Nanobody mutations at a largely helical site on the putative O-methyltransferase YrrM

The site on YrrM, a putative O-methyltransferase from Bacteroidota, mixes leucines and aromatic rings with acidic and basic side chains, spread over helices and adjoining loops. A binder must cover the nonpolar surface without burying charges that lack a partner. All structures and outcomes here are computational predictions, and none has been tested experimentally.

The target sequence, possibly a single domain of the protein, is: MPRLLKAVQLETLKRGFTMPSDLQVGSLLRTLVASRPGGRFLELGTGLGLSLSWITEGMDPAASVISIENEQDYASFATELFADNEGVTILYTDGGRWLEQYTGPPFDLIFADTWPGKYNHLNEALALVKPGGFYVIDDMLPQPNWPEGHAERAKNLLHTLTSHDQFYVTNLAWSTGVVIAVKQSTAGFKSPWSSSGRDETE

The starting nanobody sequence is: EVQLQESGGGLVQAGGSLRLSCAASGSIRSNNAMGWYRQAPGKQREVVAVITSRGIALYVDSVKGRFTISRDNAKNTVYLQMNSLKPEDTAVYYCNVFNIRILLLGEWGKGTLVTVSS

The predicted pose of the binder on its target:
Amino acid sequence: MPRLLKAVQLETLKRGFTMPSDLQVGSLLRTLVASRPGGRFLELGTGLGLSLSWITEGMDPAASVISIENEQDYASFATELFADNEGVTILYTDGGRWLEQYTGPPFDLIFADTWPGKYNHLNEALALVKPGGFYVIDDMLPQPNWPEGHAERAKNLLHTLTSHDQFYVTNLAWSTGVVIAVKQSTAGFKSPWSSSGRDETE
Amino acid sequence: EVQLQESGGGLVQAGGSLRLSCAASGSIRSNNAMGWYRQAPGKQREVVAVITSRGIALYVDSVKGRFTISRDNAKNTVYLQMNSLKPEDTAVYYCNVFNIRILLLGEWGKGTLVTVSS
């Protein structure tokens, strides 16, 4: 993990008492997770466990979450904080490599809070979303701590998501900038309105 | 609700050492983190170090190797041993408890002033 990303995660903790936007995104995650009883959840970027705590608040006893962190200190820290929660698995590993190698069941919600699954390996992450499931990202509006060129990266990511033919995407100008994407549950189904215009050669 | 009381600050020459203490009381989960924060004049409050109940510690880069965070779980007390102090360490130092369940730090105390003279 880049040193800059580690510093940004520590800065987020520093601002925790004065940043109501972290509470807003956390509350959203808890709400969406609660809508998926017994669901399987994925977090890319555990950090210190802030978003994970909101996710676990939304989970019922049958639900589970995998949370990926590539910084050993952060992974160890969060693992201790969640040690008594049987539904939580924290893996110390590289997010991109994990996404390339994962062959298990898909997820009801994926929250991407690091570069793997967001600014790289996006297609791998999107492929792991169940039909009707969620892909959620934040930090899509300009922030004071954005590195040079990051505005262009965020713009390109939003374009890729909104043009994706398997997802319905809503971009919220709310909190730090939140994008909610839902994988179409009707792949292969055509609405009555579109099926009558299929064959132009007739 | 968590109440915090910091102590151990003072005036020290550059290169010197101080040990800060902070007692926490109120509703604290066993699997929490406690931390030290500081605010220099005209600047925002920043994290210095955090520690879990089992002793996993994290430090900002500017204090790594100079500061050591520790805690006494029986007393709900966190400590900061500050060695090789520099003038840029001058700040009011605060502690807090990171309550993972509600995603909030406890209420800030008055802090303890550390002044490092050159």

Numbering is sequential along each chain and follows no antibody scheme. Mutations are always in the binder, and each variant is made from and compared with the parent, the best design so far.

L58K scores below the parent. In CDR2, L58 lies against target D73, Y74 and F77, whereas the lysine variant has no reliable predicted placement. Lysine could in principle pair with D73, but a charge is probably a poor substitute for leucine beside two aromatic rings.

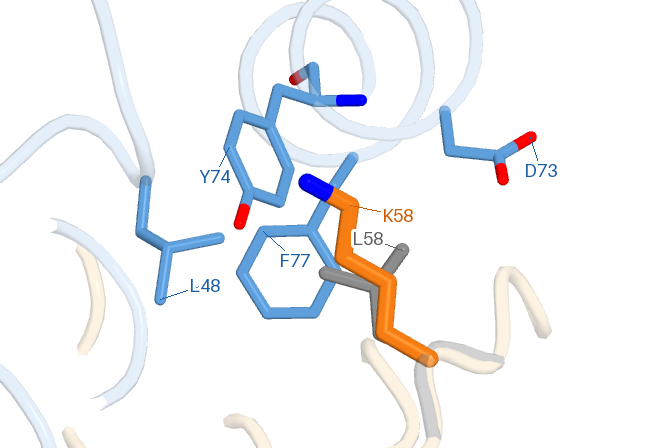
L58K overlaid on the parent's pose near target D73, Y74 and F77, with the old side chain gray, the new one orange and target residues blue. In every panel, a dashed line is a polar contact in that particular model; some don't hold up in repeat predictions, and the text doesn't count them.

T52E also scores below the parent. This CDR2 threonine touches target F77 and hydrogen-bonds to E80. Glutamate would bring a negative charge next to E80, which may explain why the complex is no longer modelled with confidence.

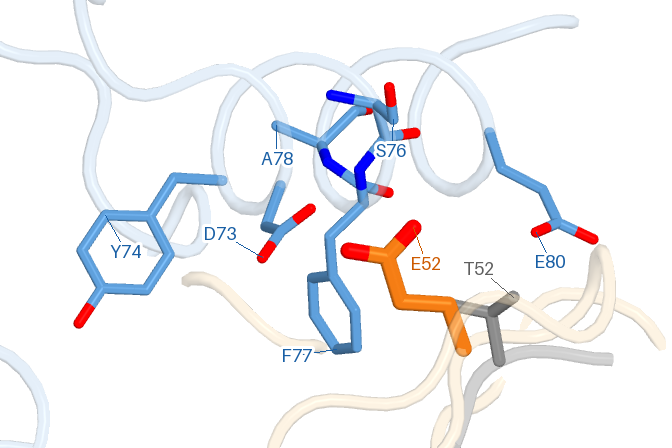
T52E overlaid on the parent's pose near target F77 and E80.

With F98L, the design scores below the parent. F98 in CDR3 rests on target L50, and the variant's position on the target is uncertain. Leucine is still hydrophobic, so the size or flat shape of the ring may matter.

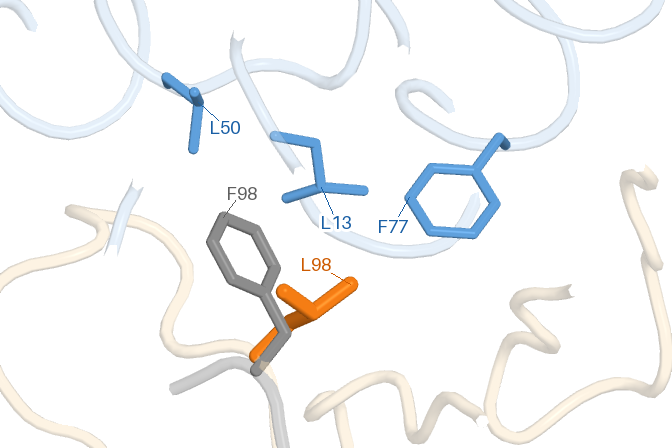
F98L overlaid on the parent's pose near target L13, L50 and F77.

N31Y with V50F scores below the parent. N31 in CDR1 hydrogen-bonds to target D84 and the backbone of L81, while V50 in CDR2 touches target F77. No dependable pose emerges with the two aromatic residues, and either lost hydrogen bonds or crowding could be responsible.

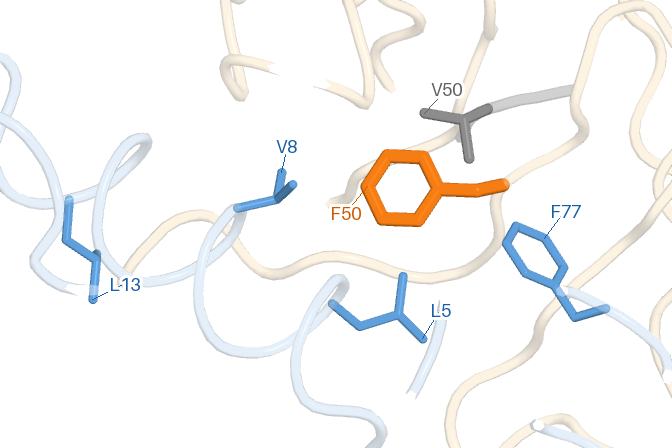
V50F with target L5, V8, L13 and F77.

The R54Y and L105A variant scores below the parent and cannot be placed reliably. R54 in CDR2 lies against target E80 and bonds to it through the backbone, while L105 in CDR3 has no consistent target contact. Removing a positive charge from an acidic patch is a plausible cost, although L105 could also support its own loop.

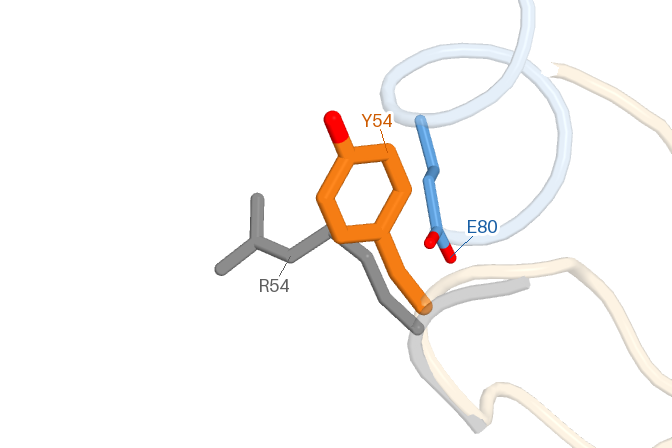
R54Y overlaid on the parent's pose beside target E80.

Combining N31V and N32D in CDR1 gives a score below the parent's. Valine cannot make the side-chain hydrogen bonds of N31, and aspartate adds a negative charge near the acidic patch, where N32 only grazes target L81. Either could account for the uncertain pose.

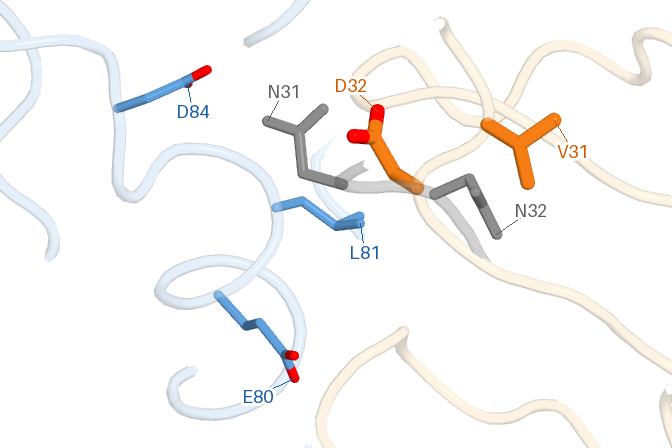
N31V and N32D overlaid on the parent's pose near target E80, L81 and D84.

I56M with L58H scores below the parent. In CDR2, I56 covers target S76 and F77, and L58 covers target D73, Y74 and F77. A flexible methionine and a more polar histidine alter both contacts with F77 at once, and the predicted placement becomes unreliable.

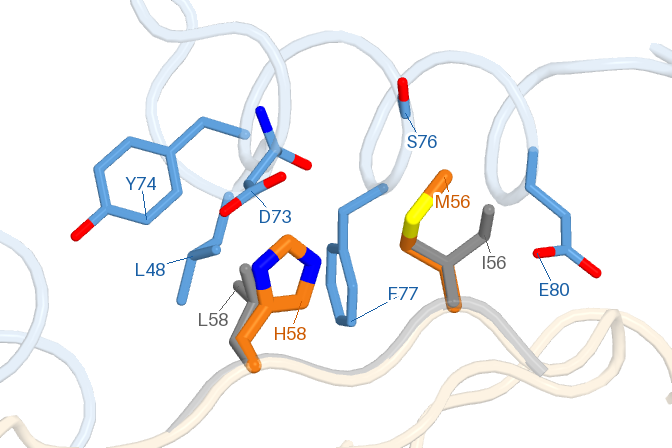
I56M and L58H overlaid on the parent's pose near target Y74, S76 and F77.

T52R and L103E together score below the parent, again without a well-defined complex. Arginine complements the charge of target E80 but may be too long to take over the threonine's contacts with F77 and E80. In CDR3, glutamate replaces a leucine that touches target L50, so the effects cannot be separated.

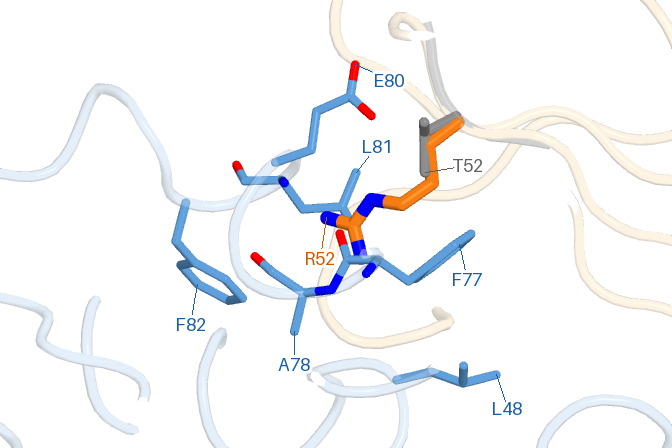
T52R overlaid on the parent's pose near target F77, E80 and L81.

I56A with I100V scores far above the parent. A56 retains the isoleucine's contacts with target S76 and F77 and adds E80, including a backbone hydrogen bond. In CDR3, I100 touches target F82 and bonds through its backbone to target S53, whereas V100 rests on L81. The pose shifts: binder V47 and V50 reach target L13, binder G55 gains a backbone hydrogen bond to E80, and binder A33 loses its packing against F77. Smaller side chains may let the backbone settle closer, though neither mutation can be credited alone. Both are carried forward in the new parent.

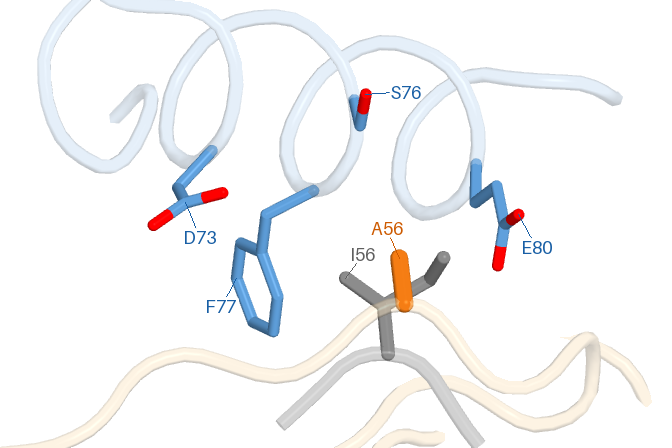
I56A with target D73, S76, F77 and E80.

N31I with L58Y scores far below this parent and has no dependable pose. N31 now only brushes target L81 and D84, but L58 still lies against target D73, Y74 and F77. Tyrosine may be too bulky there, although the isoleucine could contribute.

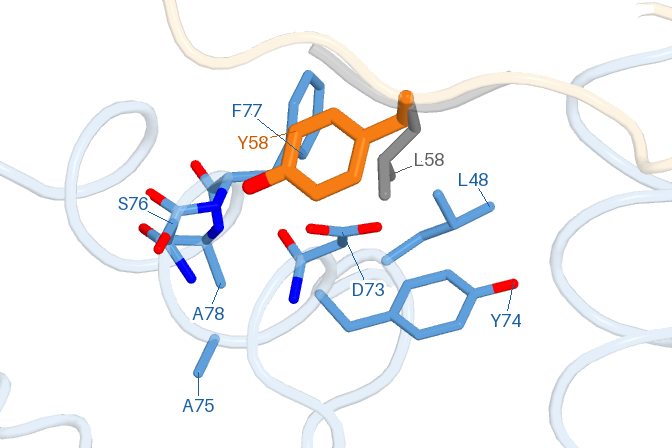
L58Y overlaid on the parent's pose near target D73, Y74 and F77.

S30Y with L58Y likewise scores far below the parent, and its placement is uncertain. S30 in CDR1 makes only marginal contact with target D84. The shared loss of L58 from the aromatic patch is the simplest explanation for both results, but L58Y is not tested alone.

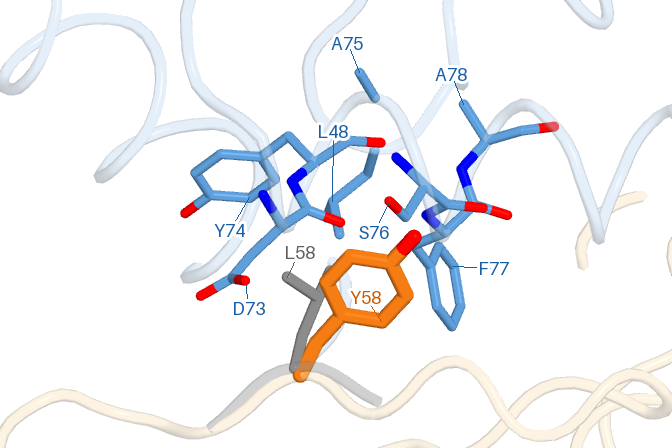
L58Y overlaid on the parent's pose beside target Y74, S76 and F77.

For V50I with R101Y, the score is far below the parent's. R101 in CDR3 touches target S53 and forms a salt bridge with E57, despite the like charge of target R30 nearby. Tyrosine only skims this region. I50 keeps target F77 but trades L13 for F17. In the shifted pose, binder V47, A56 and L104 lose target L13, S76 and G16, respectively. A new salt bridge from binder R54 to D84 and a backbone bond from V100 to target S53 apparently do not compensate.

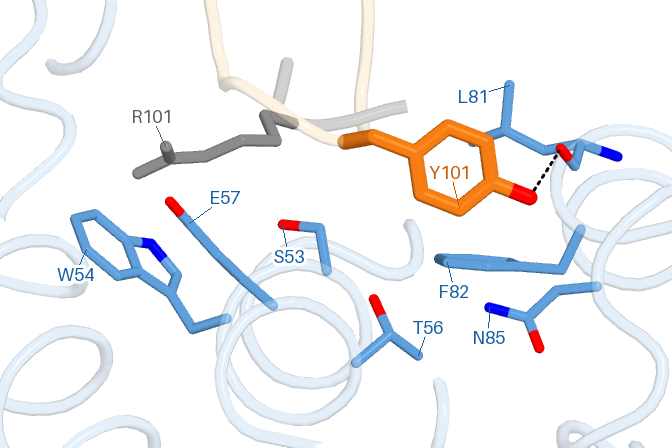
R101Y with target S53, W54, E57 and L81.

T52Y with L58M scores far below the parent and yields no trustworthy pose. Both positions border target F77, and T52 also hydrogen-bonds to E80. Tyrosine is unlikely to reproduce that short-range bond, and methionine lacks the branched shape of leucine, so either may disturb the fit.

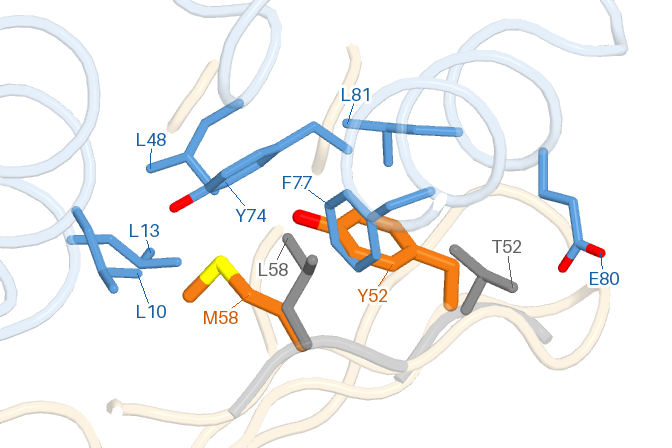
T52Y and L58M overlaid on the parent's pose near target Y74, F77 and E80.

L104E scores below the parent. This CDR3 leucine lies over target G16, whereas glutamate makes only a glancing contact with target R3. The pose moves, and binder A33 regains F77, but binder V50, F98 and R101 lose packing against target L13, F77 and S53, respectively. A nonpolar cover for the glycine seems to help hold the wider interface in place.

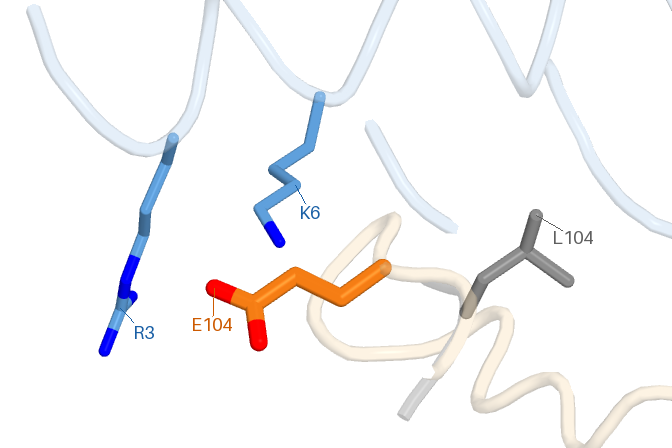
L104E with target R3 and K6, the parent overlaid on the variant's pose.

A33I scores below the parent. The CDR1 alanine hardly reaches target F77 and L81, while isoleucine contacts both. However, binder A56 loses target S76 and binder F98 loses F77, suggesting that the added bulk displaces more useful contacts.

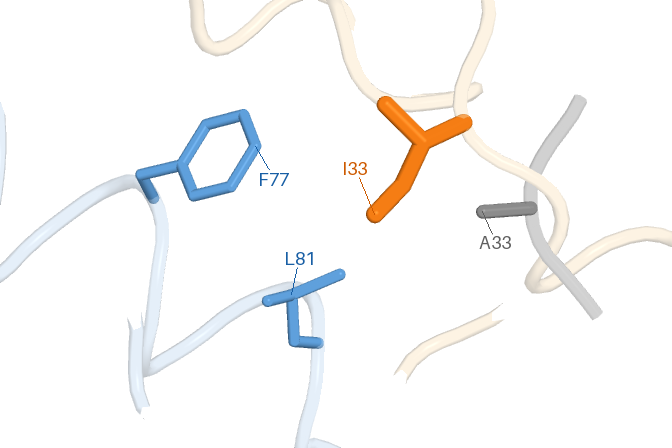
A33I with target F77 and L81.

A56Y with R101H scores far below the parent, and the complex is poorly defined. Tyrosine adds a large ring where A56 sits close to target S76, F77 and E80. Histidine is shorter than arginine and mostly neutral, so it is unlikely to preserve the salt bridge to target E57. Either change could be costly.

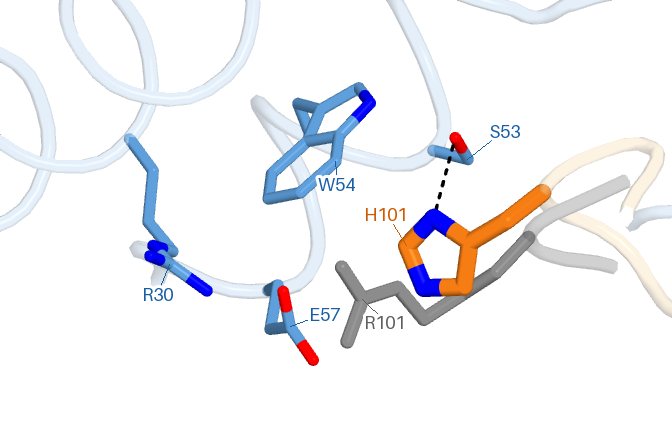
R101H with target R30, S53, W54 and E57.

L103Q scores above the parent and is carried forward. In this pose, neither leucine nor glutamine at this CDR3 position contacts the target consistently. Elsewhere, binder R54 gains a salt bridge to target D84 and binder F98 loses target L13. Glutamine may suit an exposed position, but its own contacts do not explain the gain.

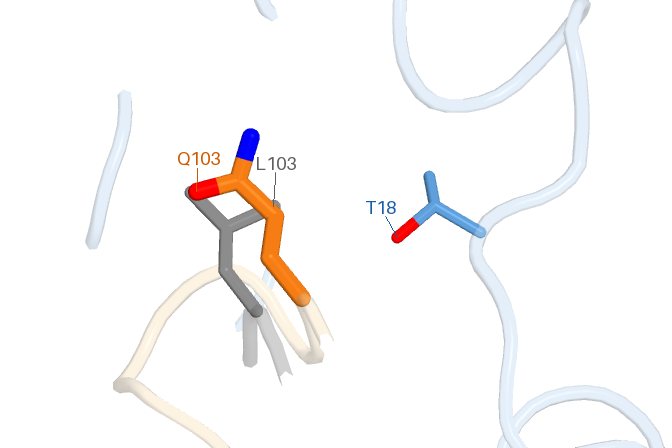
L103Q with target T18.

L58Y with R101E scores far below the new parent and cannot be positioned with confidence. R101 hydrogen-bonds to target T18 and S53, lies against W54 and pairs with E57. Glutamate might suit the nearby R30, but it would repel E57. Because tyrosine also replaces L58 on target Y74 and F77, the charge reversal cannot be judged alone.

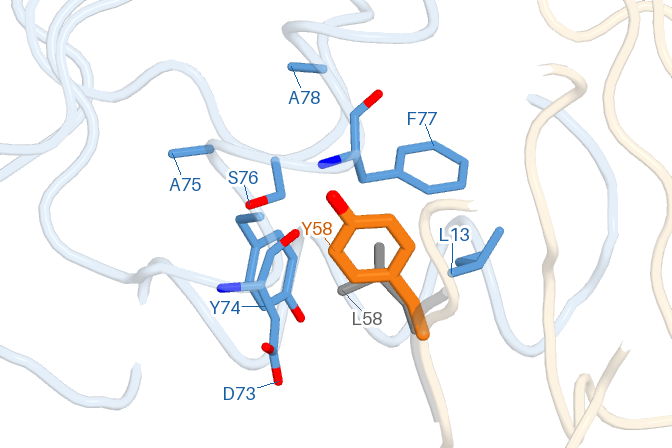
L58Y overlaid on the parent's pose near target L13, Y74 and F77.

The best design overall carries I56A, I100V and L103Q. It scores far above the starting nanobody and has a confidently predicted interface.

Its sequence is: EVQLQESGGGLVQAGGSLRLSCAASGSIRSNNAMGWYRQAPGKQREVVAVITSRGAALYVDSVKGRFTISRDNAKNTVYLQMNSLKPEDTAVYYCNVFNVRIQLLGEWGKGTLVTVSS

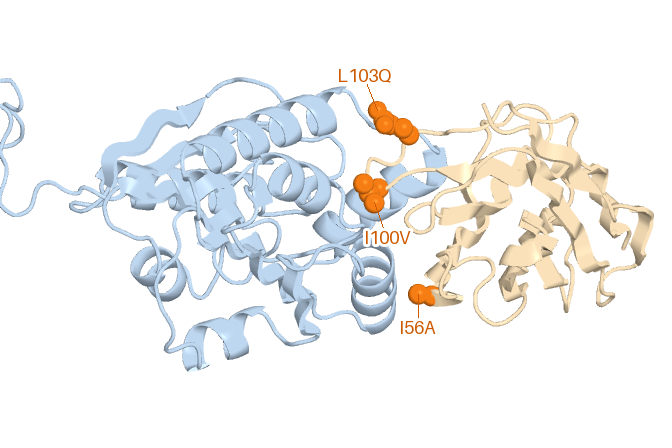
The final complex, with the target pale blue, the binder pale orange and the side chains that differ from the start as orange spheres.

The predictions favor a close, mostly nonpolar fit around target F77, supplied by binder V50, T52, L58 and F98. Leucine is preferred at 58 and phenylalanine at 98 among the residues tried, and the small hydroxyl-bearing T52 also bonds to target E80. Alanine at 56 and valine at 100 are favored as a pair, with the backbone of binder G55 and A56 bonding to E80. Two binder arginines meet target acids, R54 with D84 and R101 with E57, and every variant that replaces either scores lower, though always with a second mutation present.

On the other side of the modelled interface, framework residues Y37, V47 and V60 cover target L13, K14 and G16, while binder I102 rests on target L48 and L104 on G16. The predictions favor keeping 104 nonpolar and accept a neutral polar glutamine at 103. They weigh against extra bulk around F77, including isoleucine at 33, and against lysine at 58 or glutamate at 52 or 104.